Scientist: The target is a Rieske domain-containing protein from Pseudomonadota: MSFERGIVLAQLDALQDPGALVVVPHPDEPFASILLTRKGDRIAAFRNKCPHAGYPLQRSDGRVMVQEGRYIVCAAHGASFGIEDGRCAGGPCNNGDALERIAIVVRDGVVRVA

The starting antibody Fv, numbered sequentially along each chain, is: VH: QVQLQHSGGGLEQPGGSLRISCAASGFTLSNVYMSWVRQAPGKGLQWVSTIHTSNGLTHYADSVRGRFTVSRDTSKNMVYLQMNSLRVEDTALYYCVKWDAREVFWGQGTLVTVSS VL: DIQMTQSPATLSVSPGETVTLSCRASQSVEQYLAWYRHKAGQAPMILVSGASNRASGAPARFSGSGYGTEFTLTITSLQSEDFAVYYCLQYKKVSLTFGQGTKVEVK

Modelled complex:
């Protein structure tokens, strides 16, 4: 599923640095969600779907595990992905596995789908 | 031990109002979806409404939009369905349903009857 | 809305048999598909969620499979309590939709 260009995903100051945040651009589709990540001035977005099992990455409380300020850890099975590039970095994911990147722009403190 | 305890069902006249409730235990109303689903006599199941428990966003079936309001009280672990302008076709067994990406859980239901 | 279609409508079988029930979605629901058993006068009993994850408390004889638009529920070695109506539901969208049910009855 692709996301319509221009959709507001978040205010930049809602992202902790380093940090990650799950957003749901279409409220009626709760599992069509986007994982936003921040490390310094680098903001990235990925489809919130772990390539190993297809589940969302956040914990049941909605929080995303960020390890060492460097890795996003999937709550389902512990697979880890680089916070900037989304590439598999360990756990039950294969070499070459990655989170699917979503193109974004950041303008006037607002993160949008590009 | 997720449990969903219903209350507030009963008999009403067309045009009347009724509030039904779902008391949750075994989990907190945080980052889950709660839905009302109904089954009229001799009919299949019909979705009525959904609320996200953390952000409060609500969704309604066309047949109830403008007449029914779903709400939650996270401090009491309660979900409510306020039913106004009741119609005979609203007669059904109403279930509250807890769900997230991983699981779906049903309450036992409460009967709402609308007749003159 | 996502239409859910179950087949067969009715299945006449003997205790101890293995049966497979089908559910089809009009568009992809990914893994967000659940199965439940409903006996008159009782709360629905969840059997499977996430297409293939057997629910806590569901007997081991129930298993689900599928992804996207095609799903099955398999019941091995039917027991007396398994003669009931079985429904699938999708929860990919907040507007939940349900199959019309498959009645499993004793031959």
């Amino acid at each position: 599923m692709s996301f319509e260009r221009g959709i507001v995903l978040a205010q930049l100051d809602a992202l902790q640095d380093p940090g990650a945040l799950v957003v749901v651009p279409h409220p009626d589709e709760p599992f069509a969600s986007i994982l936003l990540t921040r490390k310094g001035d680098r903001i990235a977005a990925f489809r919130n779907k772990c390539p190993h099992a297809g589940y969302p990455l956040q914990r049941s409380d909605g929080r995303v595990m960020v390890q060492e300020g460097r890795y996003i850890v999937c709550a389902a099975h512990g697979a880890s992905f680089g916070i900037e590039d989304g590439r598999c970095a360990g756990g039950p994911c294969n070499n070459g596995d990655a989170l699917e990147r979503i193109a974004i722009v950041v303008r006037d403190g607002v993160v949008r789908v590009a | 031990q997720v449990q969903l305890q219903h209350s507030g069902g009963g008999l009403e006249q067309p045009g009347g109002s009724l509030r039904i409730s779902c008391a949750a235990s075994g989990f907190t109303l945080s980052n889950v979806y709660m839905s009302w689903v109904r089954q009229a006599p001799g009919k299949g199941l019909q979705w009525v409404s959904t609320i996200h428990t953390s952000n409060g966003l609500t969704h309604y079936a066309d047949s109830v939009r403008g007449r029914f309001t779903v709400s939650r009280d996270t401090s009491k672990n309660m979900v409510y369905l306020q039913m106004n302008s009741l119609r005979v076709e609203d007669t059904a067994l109403y279930y509250c349903v807890k769900w997230d990406a991983r699981e779906v859980f049903w309450g036992q239901g409460t009967l709402v009857t609308v007749s003159s | 809305d996502i239409q859910m279609t179950q087949s067969p409508a009715t299945l006449s079988v003997s205790p101890g048999e293995t049966v497979t029930l089908s559910c089809r979605a009009s568009q992809s629901v990914e893994q967000y598909l659940a199965w439940y058993r409903h006996k008159a006068g009782q709360a629905p009993m969840i059997l499977v969620s996430g297409a293939s994850n057997r629910a806590s408390g569901a007997p081991a004889r129930f298993s689900g499979s599928g992804y996207g638009t095609e799903f099955t529920l398999t019941i091995t070695s039917l027991q007396s309590e398994d003669f009931a109506v079985y429904y699938c539901l999708q929860y990919k969208k907040v507007s939940l939709t349900f199959g019309q049910g498959t009645k499993v009855e004793v031959k």

Colleague: All the structures and binding outcomes we discuss are computer predictions, not measurements.

Scientist: What does H:S30G, in the heavy chain's CDR-H1, do?

Colleague: It ranks better and becomes the working design. Serine and glycine both just graze target S60, but neighbouring H:N31 gains a backbone-to-backbone hydrogen bond with that residue. Glycine's flexibility may let the loop settle into the bond.

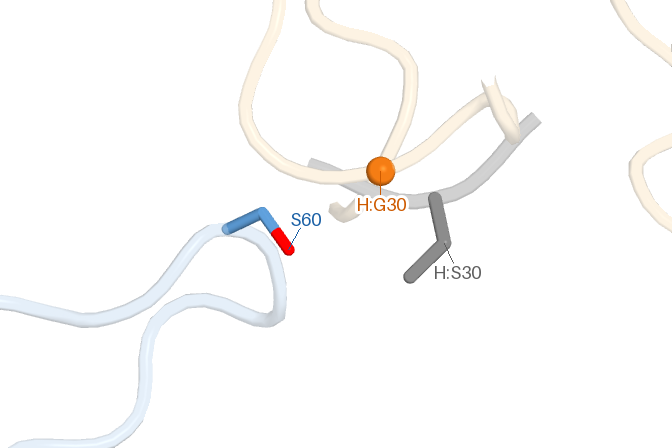
H:S30G beside target S60, with the old side chain gray, the new one orange and target residues blue. These views use one predicted model apiece and draw its polar contacts as dashes; some don't hold up in repeat predictions, and the text doesn't count them.

Scientist: And L:Y32L, in the light chain's CDR-L1?

Colleague: The predicted effect is strongly negative. Leucine rests against target F31 just as tyrosine does, so the contacts don't explain the drop. The broad aromatic ring may supply packing that this version of the interface depends on.

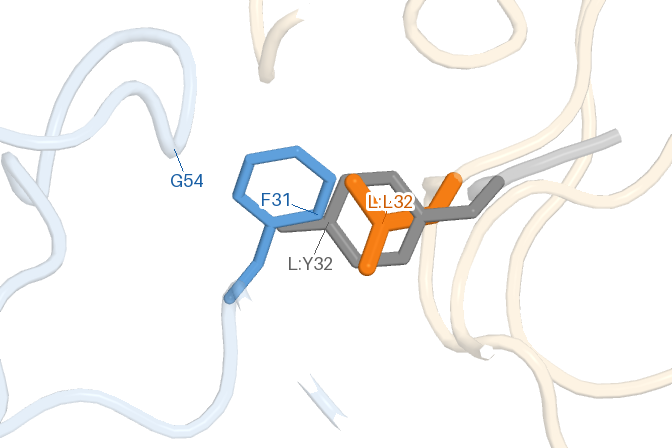
L:Y32L with target F31 and G54.

Scientist: How about H:S54A in CDR-H2?

Colleague: It ranks about the same and isn't kept. Neither side chain makes lasting contact with the target. Elsewhere, a salt bridge between L:K93 and target E29 disappears at little apparent cost.

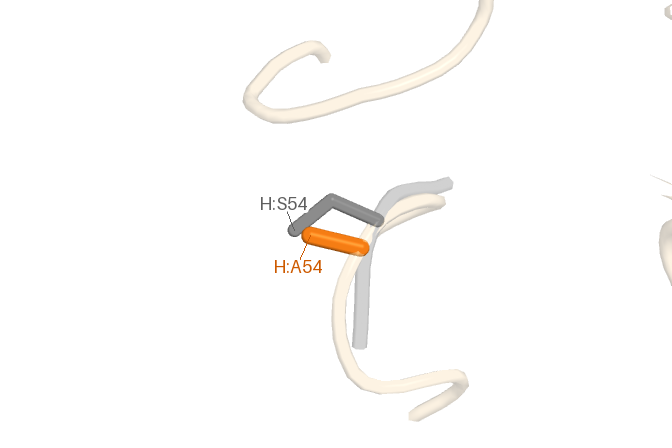
H:S54A, with no target residue near enough to draw.

Scientist: What happens with H:A101P and H:R102E together in CDR-H3?

Colleague: That trial ranks far worse. In the working design, H:A101 lies against target F31 and P56, and H:R102 against target Y55 and A76. The variant can't be placed reliably on the target. Proline may distort the loop, or the charge reversal may be unsuitable, but their effects can't be separated.

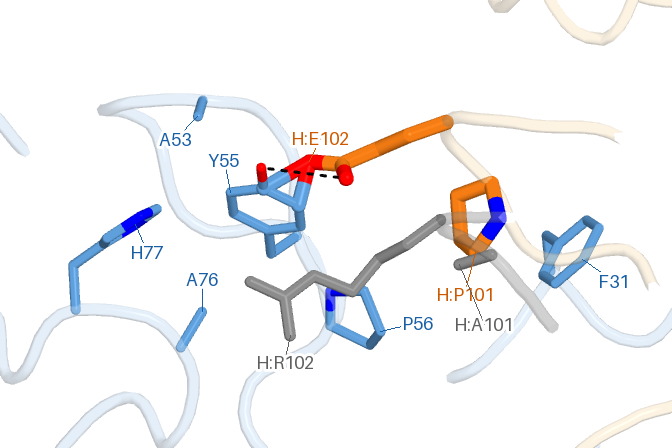
H:A101P and H:R102E near target F31, Y55, P56 and A76.

Scientist: And H:R102T alone?

Colleague: It ranks worse. Threonine still meets target Y55 but no longer reaches A76. H:N31 also loses contact with target G62, and L:N53 loses its hydrogen bond to target Y55. A short, branched side chain probably covers this patch less well than arginine's long one.

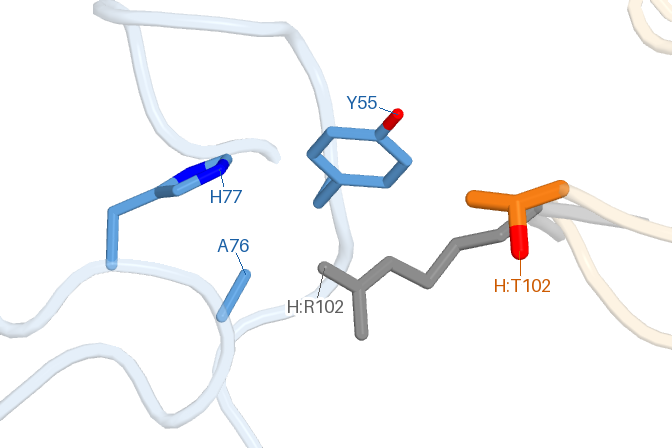
H:R102T with target Y55, A76 and H77.

Scientist: What does L:V94I do in CDR-L3?

Colleague: Its predicted effect is negative. Valine touches target D28 and P30 and forms a backbone-to-backbone hydrogen bond with D28. Isoleucine keeps the D28 interactions but loses P30, suggesting that even one extra carbon upsets the fit.

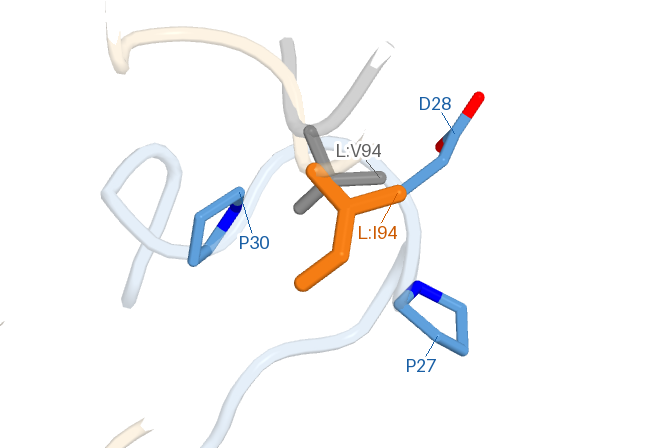
L:V94I with target P27, D28 and P30.

Scientist: How does H:L57N, in CDR-H2, fare?

Colleague: It ranks worse, so the working design still carries only H:S30G. Leucine sits against target P27, while asparagine finds no stable contact. A polar amide on a short stem is probably a poor partner for proline's nonpolar ring.

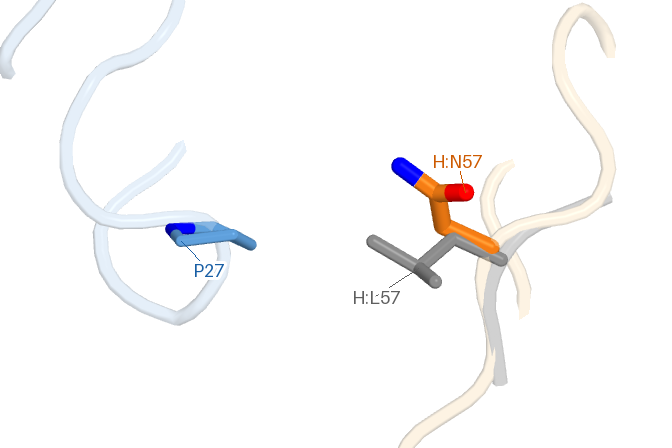
H:L57N beside target P27.

Scientist: What about H:L57Q, H:A101F and L:K92W in one trial?

Colleague: The predicted effect is strongly positive, and all three enter the working design. In CDR-L3, L:K92 only skims the target, whereas tryptophan presses against target M1, F31 and A32. H:F101 keeps alanine's contacts with target F31 and P56 and adds Y55. Meanwhile, L:E30 gains salt bridges to target R47 and K49.

There are losses too. H:Q57 only brushes target P27, H:N31 gives up its bond to target S60 and its contact with G62, and L:K93 loses its salt bridge to target E29. The two new aromatic side chains plausibly outweigh these by burying more nonpolar surface, though this trial isolates no single mutation.

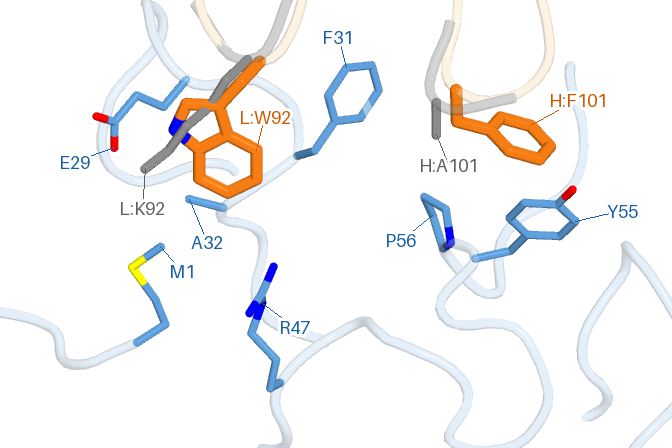
L:K92W and H:A101F among target M1, F31, A32, R47, Y55 and P56.

Scientist: What comes of H:H59G with L:Y91V?

Colleague: The pair ranks far worse. H:H59, in CDR-H2, lies against target P27 and D28, and glycine loses both. L:Y91, in CDR-L3, leans on target F31, which valine hardly reaches. H:W99 also loses target F31, and H:F101 loses target Y55.

L:Q31 and L:Y32 gain hydrogen bonds to the target backbone at A53 and G54 respectively, and the L:K93 salt bridge returns. These polar gains apparently can't replace the lost packing.

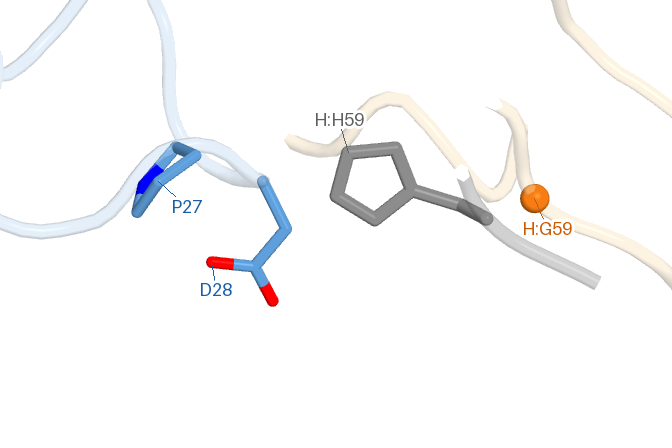
H:H59G with target P27 and D28.

Scientist: And H:Q57A, H:F101A and L:W92K?

Colleague: Together they have a large negative predicted effect. H:A57 has no stable contact, H:A101 no longer reaches target Y55, and L:K92 makes only glancing contacts where tryptophan covers target M1, F31 and A32. Both L:E30 salt bridges vanish as well. This supports the idea that the aromatic pair matters, without showing how the effect divides.

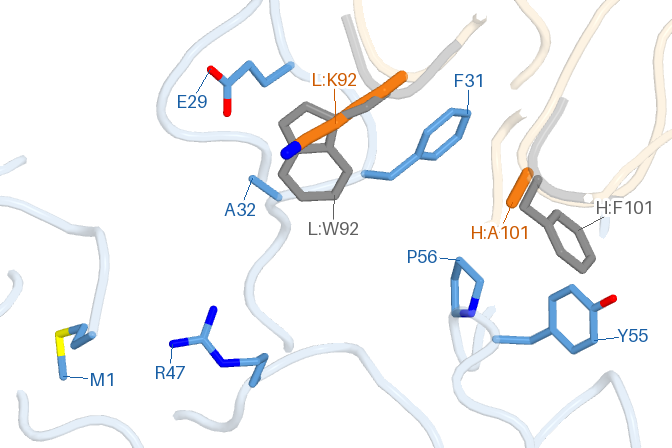
L:W92K and H:F101A among target M1, F31, A32, R47, Y55 and P56.

Scientist: Suppose L:W92K comes with H:Q57M and H:D100I instead?

Colleague: That also ranks far worse. Methionine makes fuller contact with target P27, H:N31 regains target G62, and CDR-H3 position 100 just grazes target F31 with either side chain. But the tryptophan's packing is gone, along with the L:E30 salt bridges and a hydrogen bond from framework residue L:Y67 to target K49. Both trials containing L:W92K lose those bridges, so the tryptophan may help position L:E30.

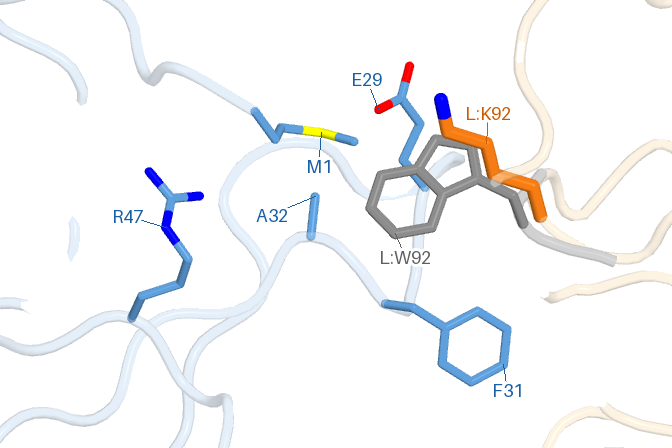
L:W92K with target M1, E29, F31, A32 and R47.

Scientist: What does H:S54A do in the present working design?

Colleague: The predicted effect is roughly neutral, and serine stays. H:Q57 gains firmer contact with target P27, but position 54 itself still has no steady partner, which probably explains the indifference.

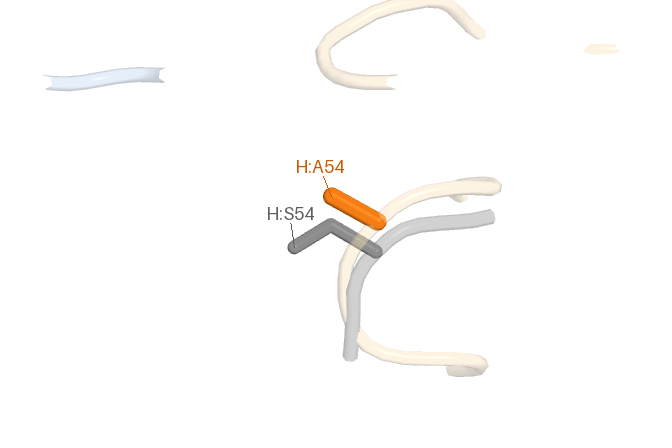
H:S54A, with no target residue within drawing range.

Scientist: How about H:Y33T with L:W92V?

Colleague: This variant ranks far worse. H:Y33, in CDR-H1, normally covers target P30, and L:W92 covers target M1, F31 and A32. Swapping both rings for small, branched side chains probably removes too much packing, but no dependable bound arrangement emerges to show the new contacts.

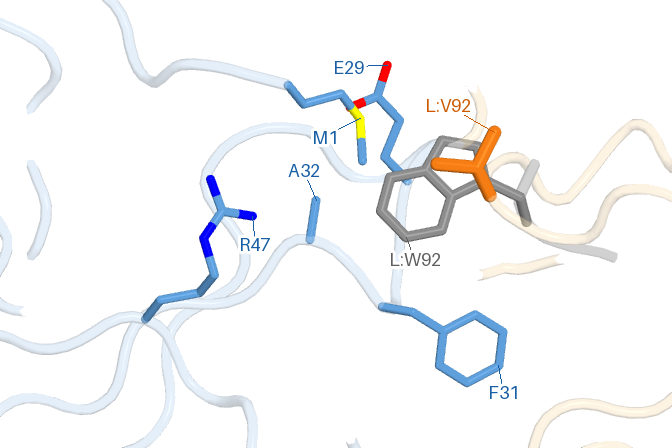
L:W92V with target M1, E29, F31, A32 and R47.

Scientist: And H:R102F with L:Y32L?

Colleague: It ranks better, and both mutations join the working design. By now H:R102 only brushes target A76, whereas phenylalanine lies against target Y55 and P56, whose rings suit an aromatic partner. L:L32 keeps tyrosine's contact with target F31. H:Q57 also settles against target P27, and L:Q31 gains a hydrogen bond to the backbone of target A53.

Scientist: How does that square with L:Y32L on its own?

Colleague: That trial uses an earlier working design. The aromatics since added around target F31 may make the tyrosine dispensable, or H:F102 may outweigh a continuing cost. Nothing here shows that leucine itself helps.

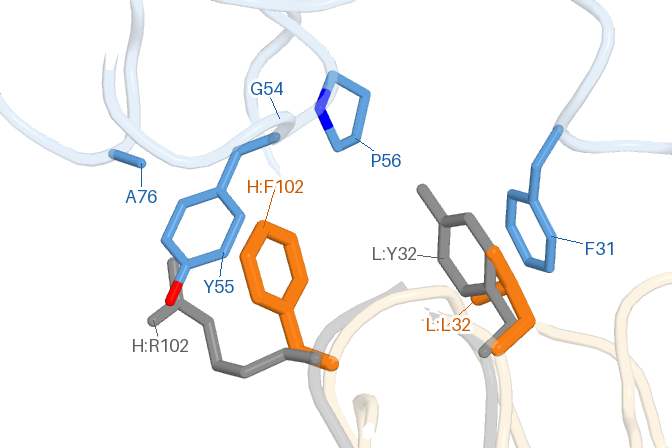
L:Y32L and H:R102F with target F31, G54, Y55, P56 and A76.

Scientist: What happens with H:D100V, L:E30D and L:V94W?

Colleague: The predicted effect is strongly negative. The variant has no trustworthy placement, so only the old contacts offer clues. H:D100 hardly meets target F31. L:E30, in CDR-L1, pairs with target R47 and K49, and aspartate keeps the charge but has less reach. Tryptophan may crowd the spot beside target D28 and P30 that L:V94 occupies. Any of the three could contribute.

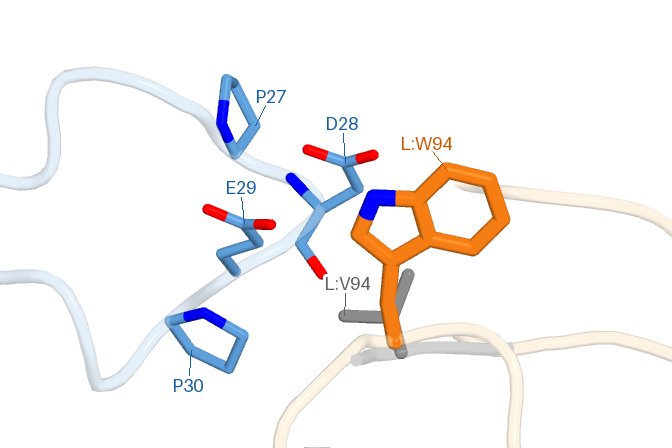
L:V94W laid onto the earlier design's pose, with target P27, D28, E29 and P30.

Scientist: How do H:F101L, L:E30Q and L:Y91E fare?

Colleague: They rank far worse, and again the binding position is uncertain. Leucine removes the ring that spans target F31, Y55 and P56. Glutamine lacks the charge for salt bridges with target R47 and K49, and glutamate puts a charge where tyrosine meets nonpolar target F31. Each is a plausible cause, but none is isolated.

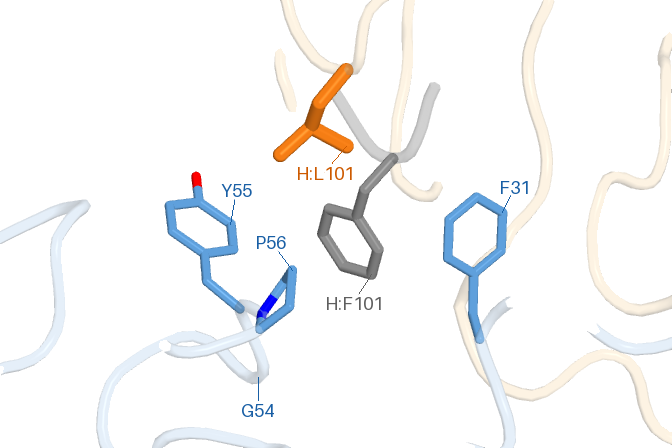
H:F101L laid onto the earlier design's pose, with target F31, G54, Y55 and P56.

Scientist: And L:Y91I with L:V94Y?

Colleague: The predicted effect is negative, so neither is kept. Isoleucine retains the contact with target F31. L:Y94 preserves valine's interactions with target D28 but trades P30 for P27, which H:Q57 and H:H59 both lose. L:W92 adds a contact with target E29. The bulky tyrosine may displace the heavy chain from target P27, although L:Y91I could share the responsibility.

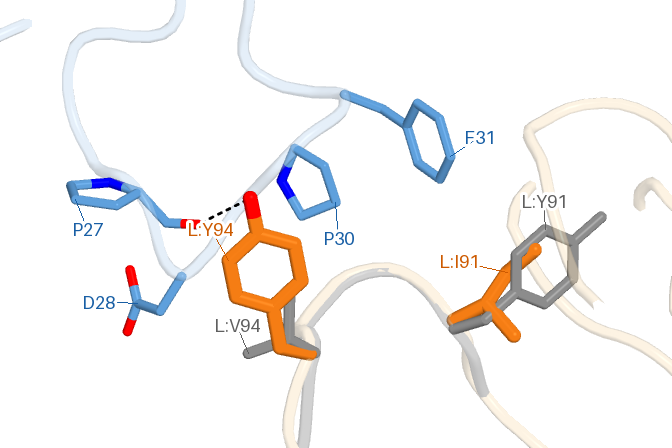
L:V94Y and L:Y91I with target P27, D28, P30 and F31.

Scientist: Which design comes out best overall?

Colleague: The one carrying H:S30G, H:L57Q, H:A101F, H:R102F, L:Y32L and L:K92W. It ranks far better than the start, and its interface is predicted with confidence. Its sequence is: VH: QVQLQHSGGGLEQPGGSLRISCAASGFTLGNVYMSWVRQAPGKGLQWVSTIHTSNGQTHYADSVRGRFTVSRDTSKNMVYLQMNSLRVEDTALYYCVKWDFFEVFWGQGTLVTVSS VL: DIQMTQSPATLSVSPGETVTLSCRASQSVEQLLAWYRHKAGQAPMILVSGASNRASGAPARFSGSGYGTEFTLTITSLQSEDFAVYYCLQYWKVSLTFGQGTKVEVK

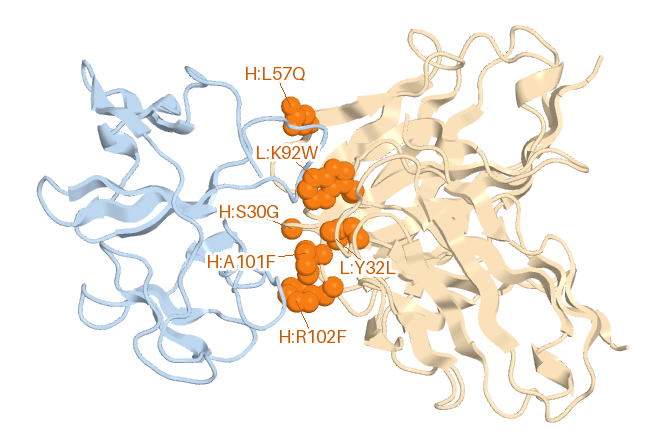
The whole final complex, with the target pale blue, the binder pale orange and the side chains that differ from the start as orange spheres.

Scientist: So what does this target want from a binder?

Colleague: The predictions favor broad, largely aromatic packing against its loops. Target F31 is the hub, surrounded by H:W99, H:F101, L:L32, L:Y91 and L:W92, with that last tryptophan extending to target M1 and A32. Phenylalanines H:F101 and H:F102 cover target Y55 and P56.

Along target P27 to P30, they favor the rings of H:Y33, H:H59 and H:W99, a side chain at heavy position 57 that can reach P27, and compact L:V94 with its backbone bond to target D28. At the polar edge, the favored design pairs negatively charged L:E30 with target R47 and K49, supported by hydrogen bonds from L:Y67 to target K49 and from L:Q31 to target A53.

The predictions argue against enlarging L:V94, or putting asparagine at heavy position 57 or threonine at heavy position 102. They also disfavor combinations that shrink L:W92, H:F101, H:Y33, H:H59 or L:Y91, or that shorten or neutralize L:E30, though the individual costs of those mutations remain unresolved.